# Side-chain replacements in a minibinder against a bacterial cupin domain-containing protein

Target, a cupin domain-containing protein or possibly one domain of it: MTAKLKYFTTFCVLFVVSCSSMPADTASRCPNWPIRTRSEQQDIHEDWGSLTWLAGTQYGNADGLVLGRVVLKAGMSNPRHRHPKCEEVLYMLKGRIVHSLGNESYTLSAGDTMTIPAGVFHGARCIGDEDADMIVAYSEGIRMFEKESYAPR

Starting minibinder, 68 residues: NQLAYQMIRELMQMANQVDRMMDELEKIIKSGKDTKENQELQAELFQIKRSLHEQMYDIQDKYILGKR

Backbone model:
């Protein structure tokens, strides 16, 4: 990391802390802890489908894992990416995908699981006529995301 | 530690903004403006994002999980 980058990062952290007001003494947990309700969840829509983050450190309901739900629209693919710190396991609820893992690819159907080791580039393509729907779990409470198109070699 | 959770949320928001900037720069590069300057900026944005994530993990390990 360059000296410029270190100073920029340090400045941003100090600015963020000094500009934020602290919520009440329950700010570390979600409002209905230990339950995070569907109404507290926000769907993130992409051209290829959607993500919904169900649990994680930033959501106040899990400190050691991230849980999400991913929908890939029929015929669509998500960007190839990696998680440098997280092992991922996905569980197929519906549909079929071809999932890349490094230089290999695997076909998954409803009921299948797949393990994605930390740091391995991977991505999914939904095949067939129905959307693919899956649960994804990550082995850390913070999901680092690095897209292949701009990650360094 | 309420402050640790607050910092992680704010750092994640910043990392997401950096991702949006990298996505926009990728479109510029693909449009035929694949210059040395644009490549250098993409590399700098990537290092900023990585540093933000490392800080999030350091805060989580030290102040939430009790690791060293």
């Amino acid at each position: 990391m360059t000296a410029k980058l270190k100073y920029f990062t340090t400045f941003c952290v100090l600015f963020v802390v000094s500009c934020s007001s602290m919520p009440a003494d329950t700010a570390s947990r979600c409002p209905n802890w230990p339950i995070r309700t569907r109404s507290e969840q926000q769907d993130i829509h992409e051209d290829w489908g959607s993500l919904t983050w169900l649990a994680g450190t930033q959501y106040g309901n899990a400190d050691g894992l991230v849980l999400g739900r991913v929908v890939l629209k029929a015929g669509m693919s998500n960007p190839r990416h990696r998680h440098p710190k997280c092992e991922e396991v996905l569980y197929m609820l519906k549909g079929r995908i071809v999932h890349s893992l490094g230089n290999e690819s695997y076909t998954l159907s409803a009921g299948d699981t797949m393990t994605i080791p930390a740091g391995v580039f991977h991505g999914a393509r939904c095949i067939g006529d129905e959307d693919a729907d899956m649960i994804v779990a990550y082995s850390e409470g913070i999901r680092m995301f690095e897209k292949e198109s701009y990650a360094p070699r | 530690n309420q402050l640790a959770y607050q910092m992680i949320r704010e750092l994640m928001q910043m990392a997401n903004q950096v991702d949006r900037m990298m996505d926009e720069l990728e479109k510029i590069i693909k449009s035929g403006k694949d210059t040395k300057e644009n490549q250098e900026l993409q590399a700098e944005l990537f290092q900023i994002k990585r540093s933000l994530h490392e800080q999030m993990y350091d805060i989580q390990d030290k102040y939430i999980l009790g690791k060293r």

The binder began as two helices joined by a loop. The start of helix 1 and the end of helix 2 lay around target T57, Q58 and D63. Most of the remaining interface followed a target loop from E140 to P152, which offered hydrophobic surface at I142, M144 and Y150 and charges at E146 and K147. All structures and binding effects were computed rather than measured, and may be mistaken.

## The contact with target T57 and D63

The first design carried Q60H in helix 2, where the glutamine had hydrogen-bonded to target T57 and rested against target I142. Computed binding went up, and this design became the template, the one on which further replacements were made. Histidine kept both contacts, laid its ring against target T57 and added a hydrogen bond to the backbone of target D63. That extra bond probably helped fasten this end of the helix. Distant contacts also appeared, between binder D19 and target Y150 and from binder D34 and Q39 to target R153.

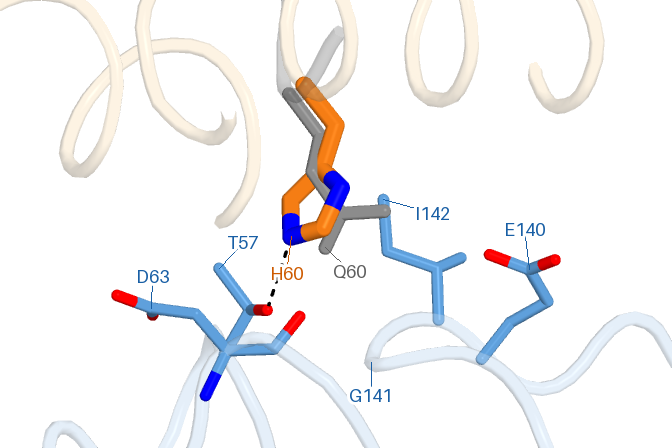
Q60H, with the old side chain in gray, the new one in orange, and target T57, D63, E140, G141 and I142 in blue. Only one of the repeated predictions is pictured each time, with dashes for its possible hydrogen bonds; the text follows the consensus of the predictions, so the two can differ.

## The binder's loop and the target's C-terminal stretch

D34S replaced an aspartate in the binder's loop that had formed a salt bridge with target R153. The replacement was predicted to be harmless but brought no gain, so the template stayed. Serine made no lasting target contact, and binder Q39 also left R153, while binder M14 met target V13. The salt bridge apparently contributed little, as is common for charge pairs at the edge of an interface.

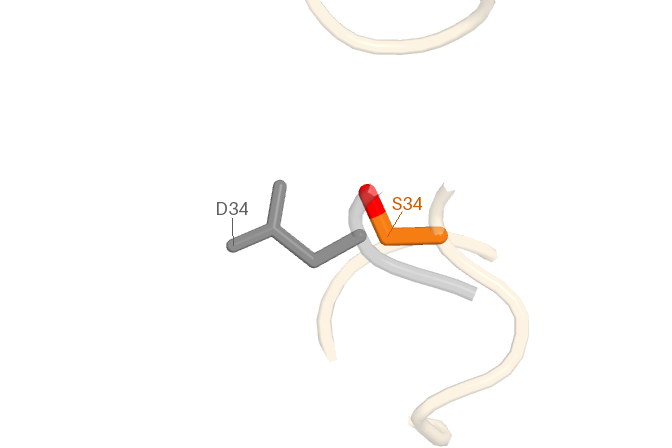
D34S, with the old binder laid onto the new pose and no target residue near enough to draw.

M22R put a positive charge in helix 1, where methionine had leaned on target Y150. Computed binding was about level, and the template kept M22. Arginine still touched Y150 and formed a salt bridge with target E146, as did binder K49. However, binder F46 lost its packing against target E146, Y150 and A151, so the new charge pairs may only have offset what was lost.

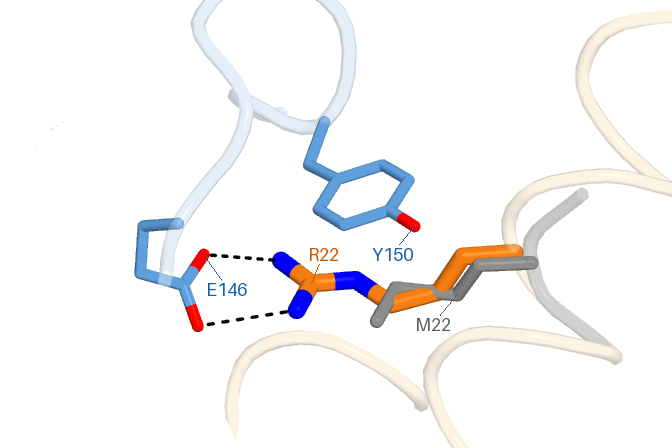
M22R beside target E146 and Y150.

H53F changed a histidine in the middle of helix 2 that had sat against target M144. By the model, this design was more likely to bind, and it became the template. Phenylalanine reached target I142 as well as M144, and its larger, nonpolar ring probably suited these hydrophobic side chains better than the polar imidazole had. The contacts of binder D34 and Q39 with target R153 disappeared, again suggesting that they were dispensable.

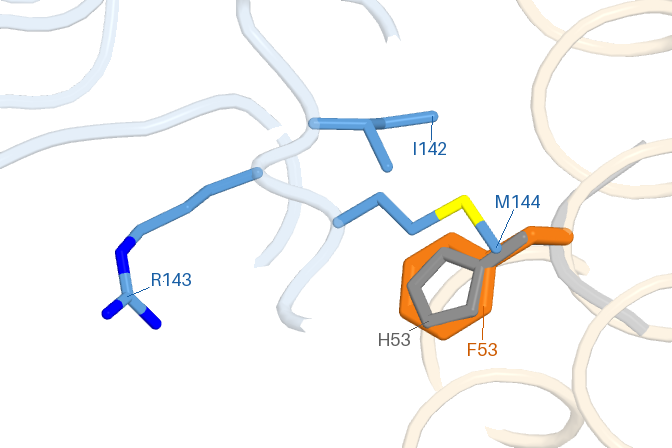
H53F near target I142, R143 and M144, with the old binder superimposed on the new pose.

The next design combined D19Q in helix 1 with Q39K in helix 2. Binder D19 had only grazed target Y150, and Q39 had no stable partner on the target. The pair was predicted to improve binding, and both replacements entered the template. Q19 lay against target F145 and hydrogen-bonded to Y150, whereas K39 made no persistent contact. Binder Q6 and I48 lost touch with target T26 and F8, respectively. The longer, neutral side chain at position 19 offered a plausible explanation, but neither replacement was tested alone, so the credit could not be assigned.

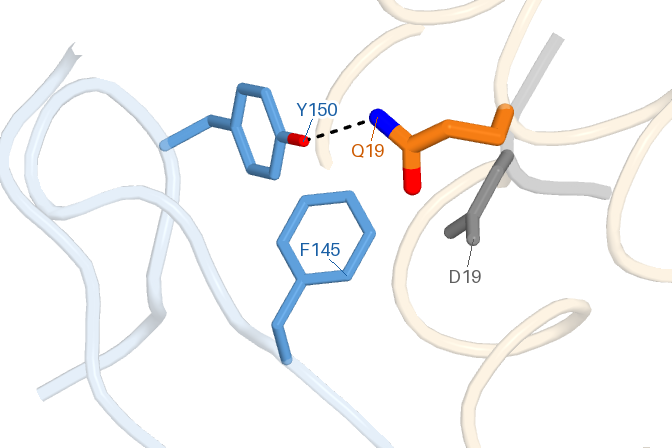
D19Q with target F145 and Y150.

D23H replaced the helix 1 aspartate that had paired with target K147. Computed binding went down, and the template was left as it was. Histidine hydrogen-bonded to target Y150 but did not keep the salt bridge, and binder Q2, Q6 and M14 lost contacts near the target's N-terminus. A largely neutral histidine was probably a poor substitute for a carboxylate facing a lysine.

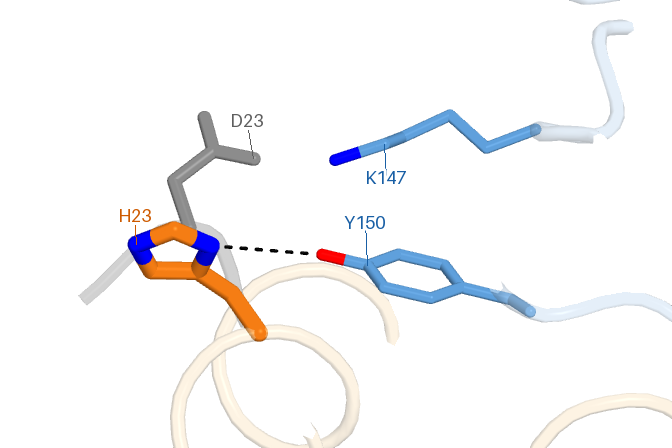
D23H with target K147 and Y150.

## Packing around target Y150 and I142

F46M and Y57Q were made together in helix 2. Binder F46 had covered target E146, Y150, A151 and P152. Binder Y57 had touched target K85, I142 and M144 and hydrogen-bonded to the backbone of the last two. The design was less likely to bind, by the model, and was set aside. M46 retained only target Y150, and Q57 merely brushed target E140 and I142. Both sites had lost packing and one had lost its backbone bonds, so either replacement could have been responsible.

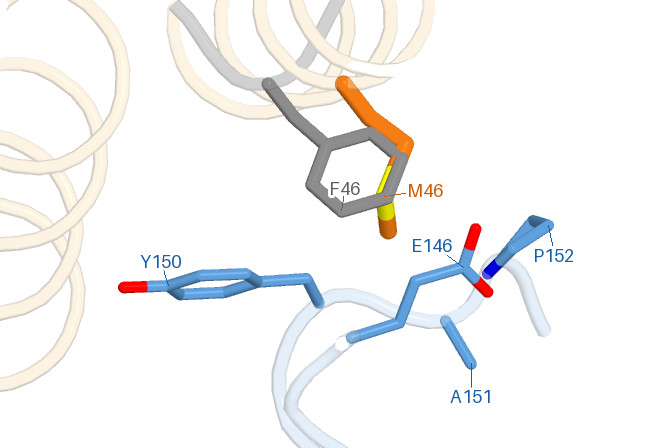
F46M among target E146, Y150, A151 and P152.

M22L exchanged the binder methionine next to target Y150 for a branched side chain. It was predicted to leave binding essentially unchanged and was not carried forward. Leucine made the same contact, and nothing shifted elsewhere. Since methionine, arginine and leucine fared alike, some aliphatic surface against the tyrosine seemed sufficient here.

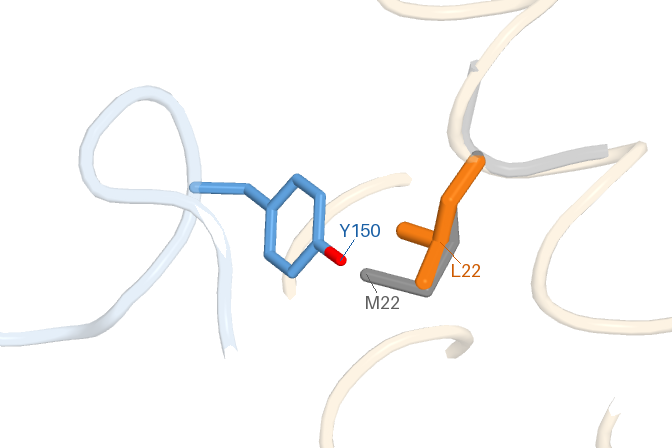
M22L next to target Y150.

Another design paired R50Y with Y57F. Binder R50 had touched target M144 and formed a salt bridge with E146, though it sat near the like charge of target R82. Binder Y57 had provided ring packing and hydrogen bonds to the backbone of target I142 and M144. Together the replacements were predicted to impair binding, and neither was kept. Y50 hardly reached target M144. F57 still lay against target K85, I142 and M144 but, lacking a hydroxyl, made neither hydrogen bond. The polar losses at one or both positions probably outweighed the gains, which included a salt bridge from binder E54 to target K85.

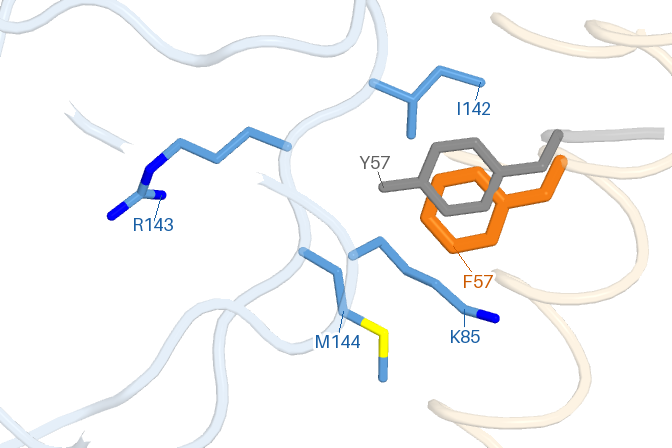
Y57F with target K85, I142, R143 and M144.

## The two ends of helix 1

Y5L replaced a binder tyrosine that had rested on target S28, T57 and D63 and hydrogen-bonded to D63. The replacement was predicted to be harmful, so the template retained Y5. Leucine still met target S28 and T57 but had no contact with D63, and the contacts of nearby binder Q2 and Q6 changed. The likely cost was the loss of tyrosine's reach and hydroxyl, which had suited the aspartate.

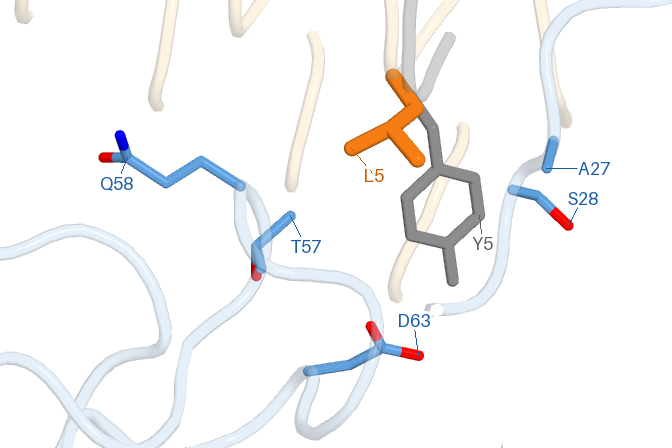
Y5L among target A27, S28, T57, Q58 and D63.

K33G removed a side chain from the binder loop just past helix 1, where lysine had made no sustained target contact. Computed binding hardly moved, and the template stood. Glycine did not engage the target either, and binder Q2 slipped off target T26. The position seemed to matter little to the interface.

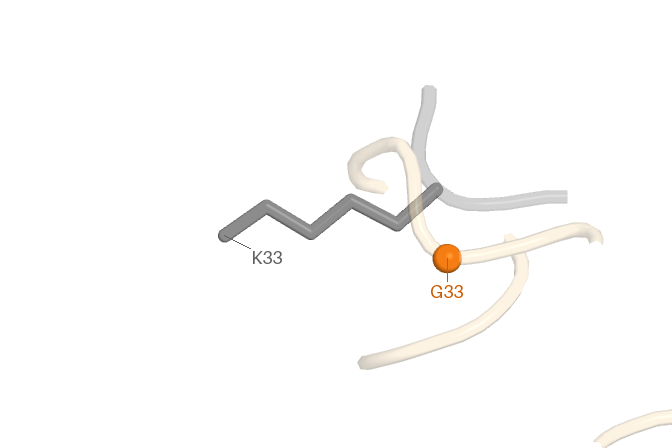
K33G, with no target residue within drawing distance.

## Along helix 2

F46L shortened the binder side chain that had spanned target E146, Y150, A151 and P152. It was predicted to be helpful, and the design became the template. Leucine kept target E146 and Y150 but gave up A151 and P152. Hydrogen bonds from binder Q6 and Y57 to the backbone of target S20 and M144, respectively, also went. These losses did not explain the gain, although leucine may have fitted more easily than the rigid ring. The result did suggest that the earlier F46M and Y57Q design had not suffered simply for lack of an aromatic residue at 46.

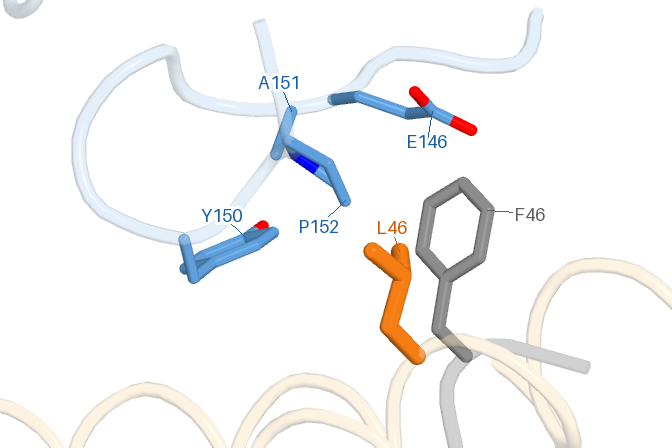
F46L with target E146, Y150, A151 and P152.

Y57L replaced the binder tyrosine that, in this template, lay against target K85 and I142 and hydrogen-bonded to the I142 backbone. Computed binding went down sharply, and the replacement was dropped. Leucine touched both residues but could not form the bond, and binder K49 lost contact with target M144. Glutamine, phenylalanine and leucine at position 57 had all lacked this bond, and all appeared in designs with poorer predictions. That pointed to a hydroxyl held at the end of a ring as the important feature, though only leucine was tested alone.

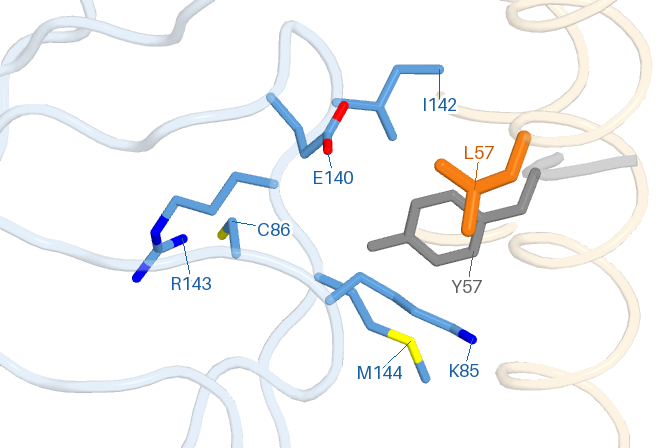
Y57L among target K85, C86, E140, I142, R143 and M144.

H60N changed the binder histidine that had packed against target T57 and I142 and hydrogen-bonded to T57 and the D63 backbone. By the model, the design was about as likely to bind as the template, which kept H60. Asparagine preserved both hydrogen bonds and the I142 contact. Elsewhere, binder Y57 regained its bond to target M144, and binder L46 left target Y150. Histidine and asparagine shared the D63 bond that the original glutamine lacked, so that bond probably mattered more than the ring.

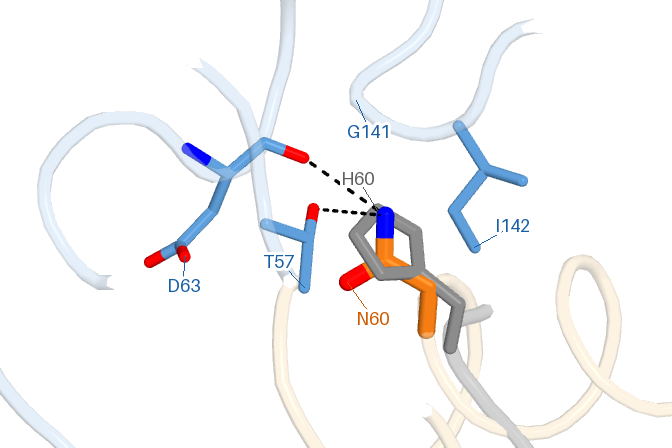
H60N with target T57, D63, G141 and I142.

Q55I placed a hydrophobic residue where binder glutamine had touched V13, in the target's N-terminal helix. The replacement was predicted to be neutral and was not adopted. Isoleucine held no steady contact, perhaps because it was too short to reach the valine, while binder L46 picked up target A151. The V13 contact appeared to be worth little.

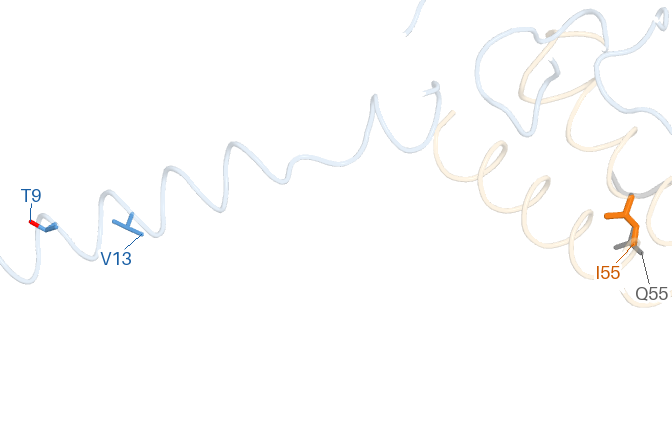
Q55I near target T9 and V13.

I64H altered the end of helix 2, where isoleucine had sat against target D63. It was predicted to impair binding severely, and the template kept I64. Histidine made no stable contact with the target. Isoleucine may have seated the helix end in a way that a flat, polar ring could not, but the lost contact alone did not account for so large an effect.

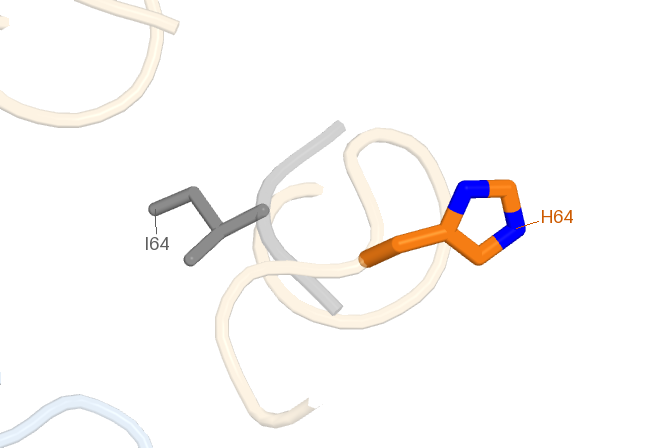
I64H, with the old binder overlaid on the new pose and no target residue close enough to show.

## The interface as a whole

The best design carried D19Q, Q39K, F46L, H53F and Q60H. By the model, it was far more likely to bind than the starting design, and its interface was predicted with confidence.

Final sequence: NQLAYQMIRELMQMANQVQRMMDELEKIIKSGKDTKENKELQAELLQIKRSLFEQMYDIHDKYILGKR

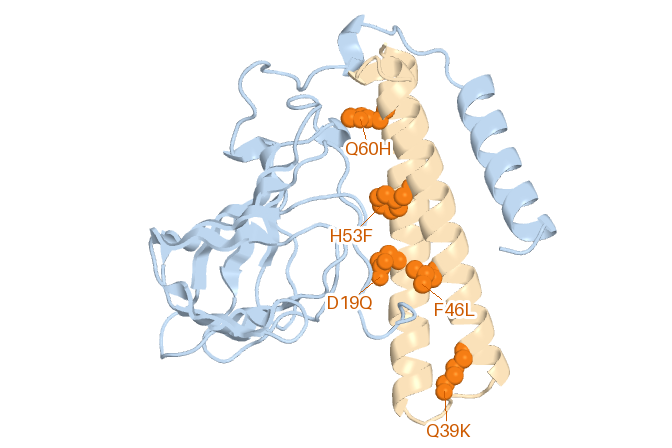
The final complex, with the target in pale blue, the binder in pale orange and the side chains that differ from the start as orange spheres.

The predictions favored a binder that covered target I142 and M144 with nonpolar surface while hydrogen-bonding to the nearby backbone. On the binder, this meant phenylalanine at 53 and tyrosine at 57. Around target T57 and D63, they favored tyrosine at binder position 5, isoleucine at 64, and histidine or asparagine at 60 to reach the D63 backbone. Along target F145 to Y150, they preferred leucine to phenylalanine at binder position 46, and aspartate to histidine at 23, opposite target K147. Binder Q19 was favored too, though tested only alongside K39.

Binder positions 22, 33, 34 and 55 tolerated the replacements tried without benefiting from them. The changes to avoid, by the model, were trading either hydrogen-bonding tyrosine for leucine, removing the charge at 23 and putting histidine at 64. Extra contacts were not a reliable guide in themselves, since new salt bridges left computed binding level in one design and a smaller side chain raised it in another.